Mutating a minibinder against phosphinothricin acetyltransferase

A phenylalanine on a surface loop marks one end of this site on phosphinothricin acetyltransferase. The rest includes a pair of leucines on a helix and a scattering of polar and charged side chains. The binder is an 83-residue minibinder that meets them with its first two helices. Every structure and outcome here is computed, and none comes from a binding measurement.

Target sequence: MANHFNIREAQEKDLPQILWILNDAIKNTTAIYHYEEQSQSQFQQWFQDKLLNNFPVFIIEENDIIMAYGTYGTFRPFAGFQFTVEHSVYVHPEHQGKGLGKIMLQALIERATKDGFHCMIAGIDAENTSSIAFHKKFGFKEAGRFPQAGRKFDRWLDLVFMQLLLK

Starting binder: GKRKLSKEDKIVLLRQAHKEIAMLLKPSMPALTDFARQAQRDKAEIMEQAESETPEEVTPEEFKEKLKEILMKRAEEVIKKHQ

Each round mutates the parent sequence, meaning the best design so far. Mutations are always in the binder.

Does M29Y undermine what the parent sequence already does well against the target?

Prediction: Yes, modelled binding weakens. Met29, on the binder's second helix, rests against the target's Glu12, Phe47 and Gln48. Tyrosine keeps those partners and adds a hydrogen bond to the target's Gln44 backbone, while more contacts form elsewhere. The contacts do not explain the loss. Met29 stays.

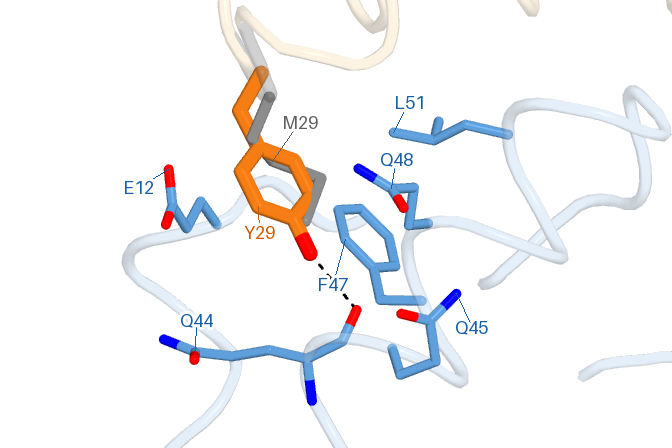
M29Y near target Glu12, Gln44, Phe47 and Gln48, with the old side chain gray, the new one orange and target residues blue. The close-ups each come from a single predicted structure, whose polar contacts are dashed; the description keeps to bonds found in a majority of the models.

Suppose Q38K is introduced. What happens to binding?

Prediction: Binding is expected to increase. Neither glutamine nor lysine at this second-helix position makes lasting contact with the target. Elsewhere, binder Ala22 now meets target Leu52, and binder Lys26 and Leu32 meet target Gln48. The benefit may be indirect, though two of those contacts also appeared with M29Y, so the cause is uncertain. Q38K joins the parent sequence.

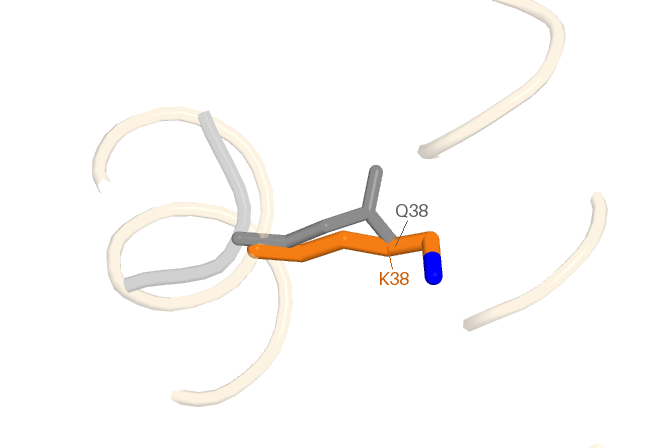
Q38K, with no target residue near enough to be drawn.

True or false: the Q40D variant binds less tightly than the parent sequence.

Prediction: True, it is modelled to bind less tightly. Gln40, on the second helix, hydrogen-bonds to the target's Asn54, Arg111 and Asp115. Aspartate trades this network for a salt bridge with Arg111 and brings negative charge near the target's Glu9 and Asp115. Repulsion and lost hydrogen bonds probably outweigh the new pairing, and Gln40 stays.

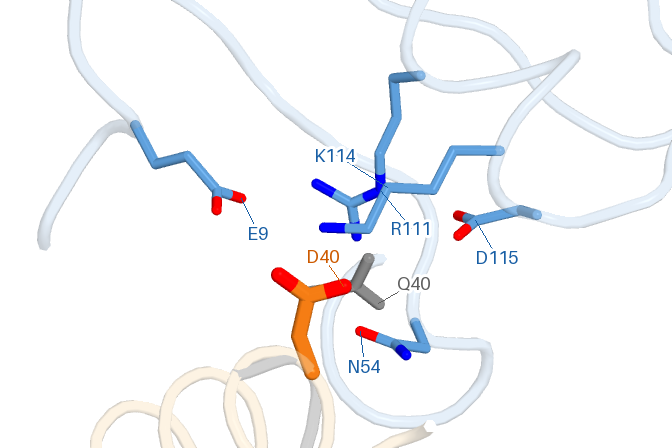
Q40D among target Glu9, Asn54, Arg111 and Asp115.

Would H18L with K26S leave the binder holding the target any differently?

Prediction: Yes, far more weakly in the model. On the first helix, His18 hydrogen-bonds to the target's Leu51 backbone and lies against its Asn54. Leucine cannot make that bond and only grazes Asn54. Binder Ser26 keeps the backbone hydrogen bond to target Gln48 but loses lysine's packing there, and binder Leu32 and Arg37 also shed contacts. The blame cannot be divided, and both mutations are dropped.

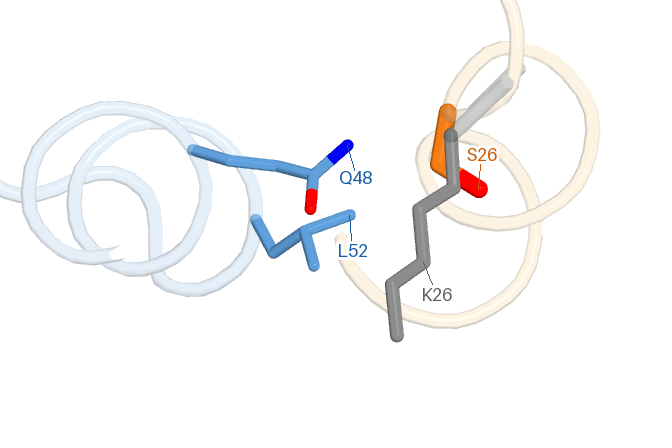
K26S beside target Gln48 and Leu52.

If a variant with V12Y and Q40S were made, would it lose grip on the target?

Prediction: Yes, its computed grip loosens greatly. Val12, on the first helix, touches the target's Gln82 and Phe83, whereas tyrosine touches only Gln82. Binder Ser40 still bonds to target Arg111 but seems too short to reach Asn54 and Asp115 as well. Either loss could matter, and neither mutation is kept.

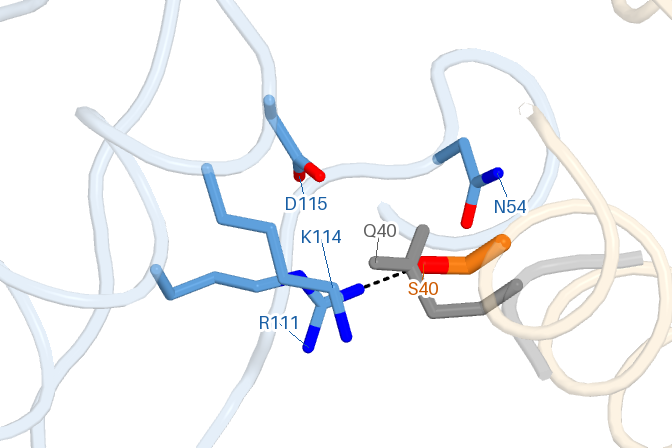
Q40S with target Asn54, Arg111 and Asp115.

Does M29Y together with A36F undermine the parent sequence?

Prediction: Yes, predicted binding falls sharply. The variant cannot be placed reliably on the target, so its contacts are unknown. In the parent sequence, Ala36 on the second helix just brushes target Leu51 and Asn54. A phenyl ring may not fit there, but M29Y was already unfavorable alone. The pair is discarded.

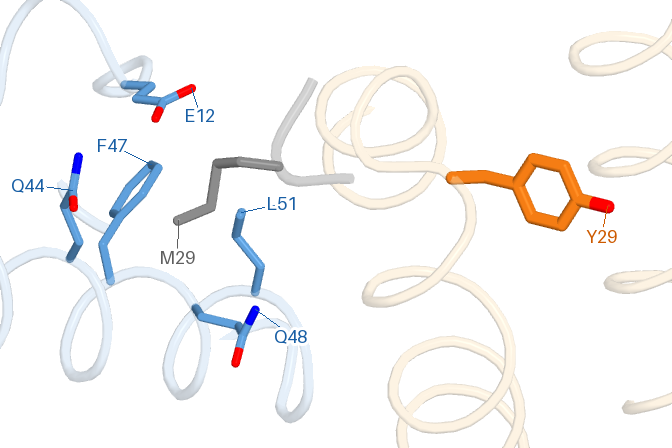
M29Y near target Glu12, Phe47 and Gln48, with the variant laid onto the earlier design's pose.

What happens to binding when V12I and K19R go in together?

Prediction: Modelled binding stays about level. Binder Ile12, branched and nonpolar like valine, preserves the contacts with target Gln82 and Phe83. Further along the first helix, Arg19 keeps lysine's hydrogen bond to target Asn53 and also leans on Leu52. These conservative swaps bring no clear gain, so the parent sequence stands.

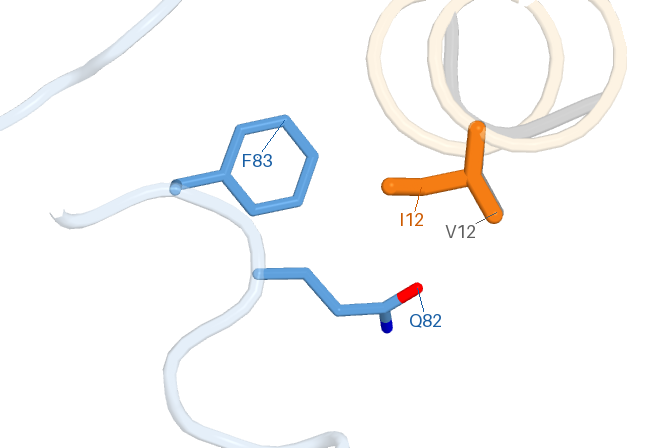
V12I against target Gln82 and Phe83.

True or false: the variant carrying R15K and R37G binds less tightly than the parent sequence.

Prediction: True, its expected hold is weaker. Arg15, on the first helix, lies against target Phe117 and hydrogen-bonds to the backbones of Gln82 and Asp115. Lysine, lacking arginine's forked tip, loses the Asp115 bond. On the second helix, glycine removes Arg37's packing and salt bridge with target Glu9, along with its bond to the Ala10 backbone. Both losses plausibly contribute, and both arginines stay.

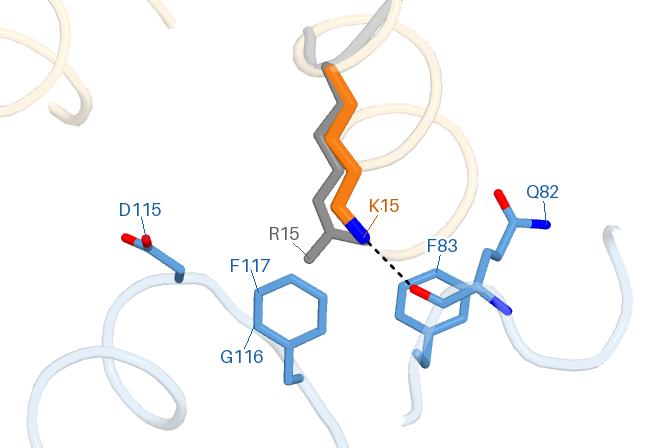
R15K among target Gln82, Asp115 and Phe117.

Would A36G with R37N make any difference to binding?

Prediction: Yes, computed binding is weaker. Binder Gly36, like alanine, scarcely reaches target Leu51 and Asn54. Binder Asn37 still touches target Glu9 and bonds to the Ala10 backbone, but a neutral amide forms no salt bridge. Elsewhere in the binder, Lys26 and Thr33 gain contacts while Val12 and Gln40 lose some. The missing charge or glycine's tendency to loosen helices could be responsible. Neither mutation is carried forward.

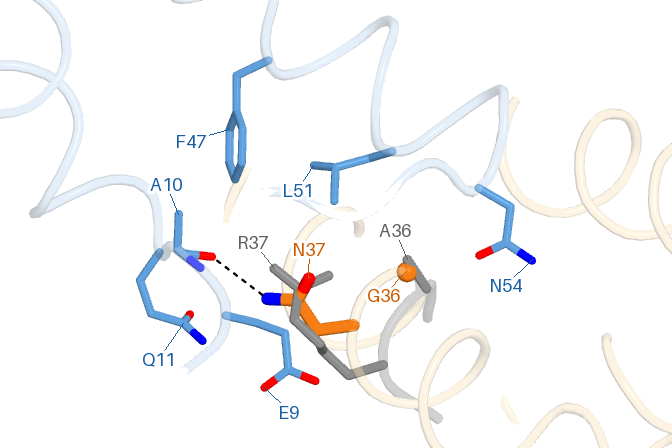
R37N and A36G near target Glu9, Ala10, Leu51 and Asn54.

If the E8I variant were made, would it lose grip?

Prediction: Yes, its modelled grip loosens a great deal. Both glutamate and isoleucine at this first-helix position touch target Phe83. However, binder Ile11 loses that ring and binder Lys26 loses its packing with target Gln48, although binder Lys19 gains packing with target Asn53. A shift in how the helix sits might account for this, but the size of the drop is not well explained. Glu8 stays.

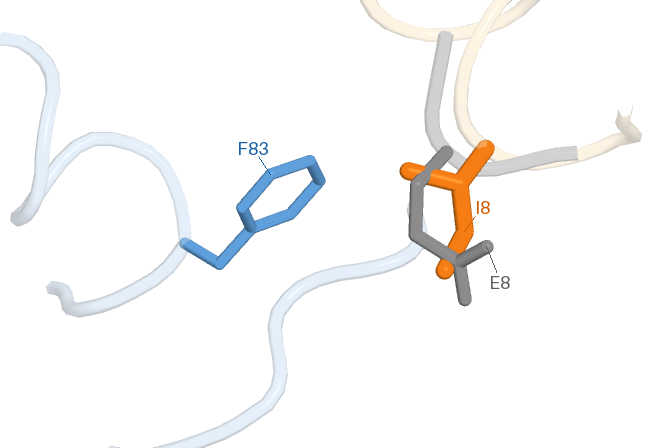
E8I next to target Phe83.

Does M29Y paired with A36S undermine what the parent sequence does well?

Prediction: Yes, it is expected to bind far more weakly. Binder Tyr29 retains methionine's three partners, Ser36 adds a hydrogen bond to the target's Leu51 backbone, and binder Lys26 reaches target Leu52. As in the first round, added contacts accompany a loss they cannot explain. Both mutations are set aside.

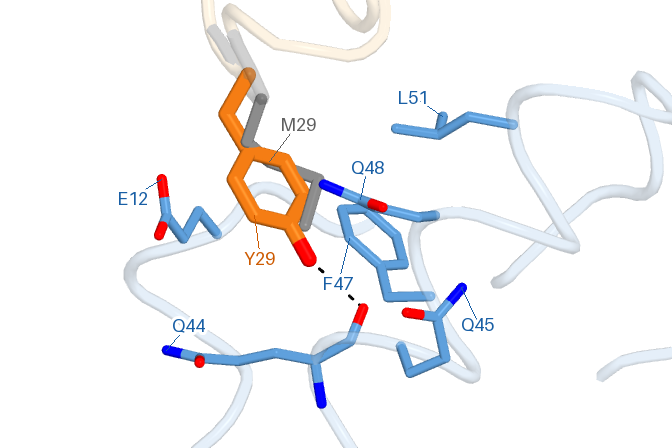
M29Y with target Glu12, Phe47, Gln48 and Leu51.

Say the next round introduces M29E. What happens to binding?

Prediction: Computed binding decreases steeply. Binder Glu29 gains a hydrogen bond to target Gln48, but gives up methionine's contact with Phe47 and sits near the like charge of target Glu12. This patch appears to suit a flexible, nonpolar side chain, which also fits the tyrosine results. Met29 is retained.

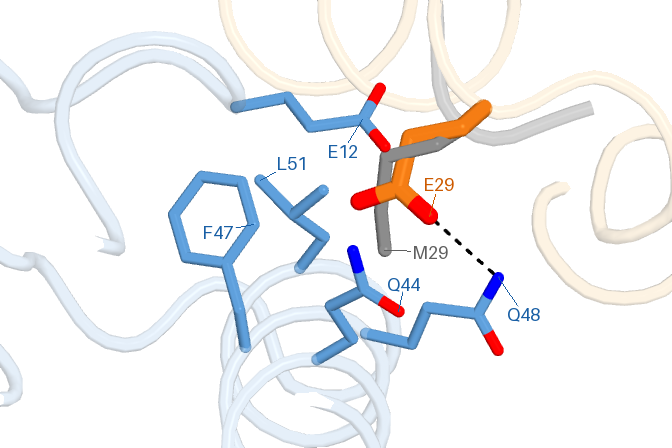
M29E facing target Glu12, Phe47 and Gln48.

True or false: the I11Y variant binds less tightly than the parent sequence.

Prediction: True, its predicted affinity is lower. Ile11, on the first helix, sits against target Phe83, while tyrosine lies on the target's Asp115 and Gly116 instead. Binder Gln16 and Lys19 gain contacts, but Ala22, Lys26 and Leu32 lose some along the target's leucine-bearing helix. The larger ring may tilt the binder. Ile11 stays.

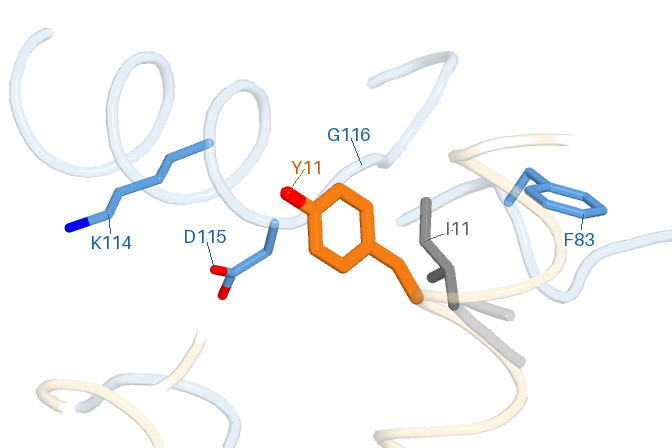
I11Y near target Phe83, Asp115 and Gly116.

Would I11Q with K19N leave the binder binding any differently?

Prediction: No, modelled binding is essentially unchanged. Binder Gln11 only skims target Phe83, Asp115 and Gly116, but binder Arg15 now meets Phe83, perhaps compensating. Binder Asn19 bonds to the target's Leu52 backbone in place of Asn53. The parent sequence remains as it is.

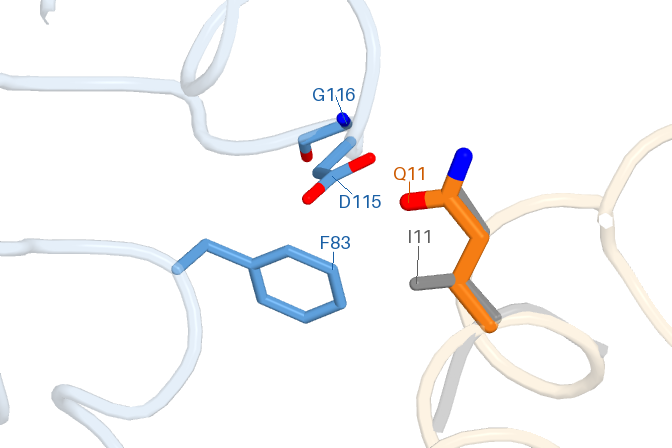
I11Q alongside target Phe83, Asp115 and Gly116.

If a variant with H18Y and K26R were made, would it lose grip on the target?

Prediction: No, its grip is expected to tighten. Binder Tyr18 keeps histidine's bond to the target's Leu51 backbone and its contact with Asn54, and spreads onto Leu52 and Asn53. Binder Arg26 keeps both interactions with target Gln48 and adds packing on Leu52, although binder Leu32 lets go of Gln48. Fuller burial of Leu52 is a plausible reason, but neither mutation can be credited alone. Both are kept.

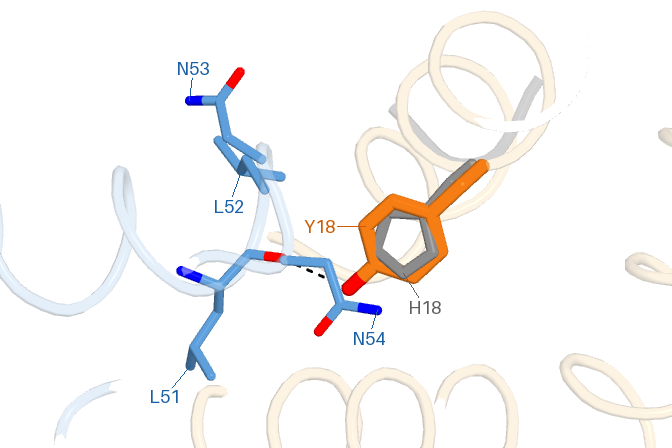
H18Y against target Leu51, Leu52, Asn53 and Asn54.

The best design overall carries H18Y, K26R and Q38K. It is predicted to bind far better than the starting binder, and its interface is modelled with confidence.

Final binder: GKRKLSKEDKIVLLRQAYKEIAMLLRPSMPALTDFARKAQRDKAEIMEQAESETPEEVTPEEFKEKLKEILMKRAEEVIKKHQ

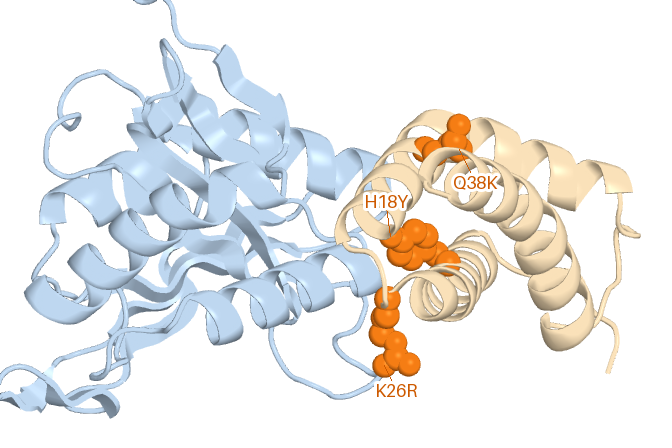
The final complex, with the target pale blue, the binder pale orange and the H18Y, K26R and Q38K side chains as orange spheres.

What does this target want from a binder?

Around the target's Leu51 and Leu52, the predictions favor broad packing secured by hydrogen bonds. The binder supplies a polar aromatic at 18, a long basic side chain at 26, and nonpolar Ala22, Met23 and Leu32. Methionine is preferred at 29, against target Phe47. Binder Glu8, Ile11 and Val12 surround target Phe83, and paired mutations suggest some latitude at 11, 12 and 19.

The favored designs meet the target's charged residues with binder Arg37 at Glu9, Lys43 at Asp115, and neutral Gln40 spanning Arg111 and Asp115. They also keep binder Arg15 for its backbone hydrogen bonds, and carry lysine at 38, away from direct contact.

The predictions disfavor acidic residues at binder positions 29 and 40, tyrosine at 11 or 29, and isoleucine at 8. Evidence from pairs also cautions against replacing Ala36 or trimming the side chains that form hydrogen bonds at 15, 18, 37 and 40. Extra contacts alone do not ensure tighter predicted binding.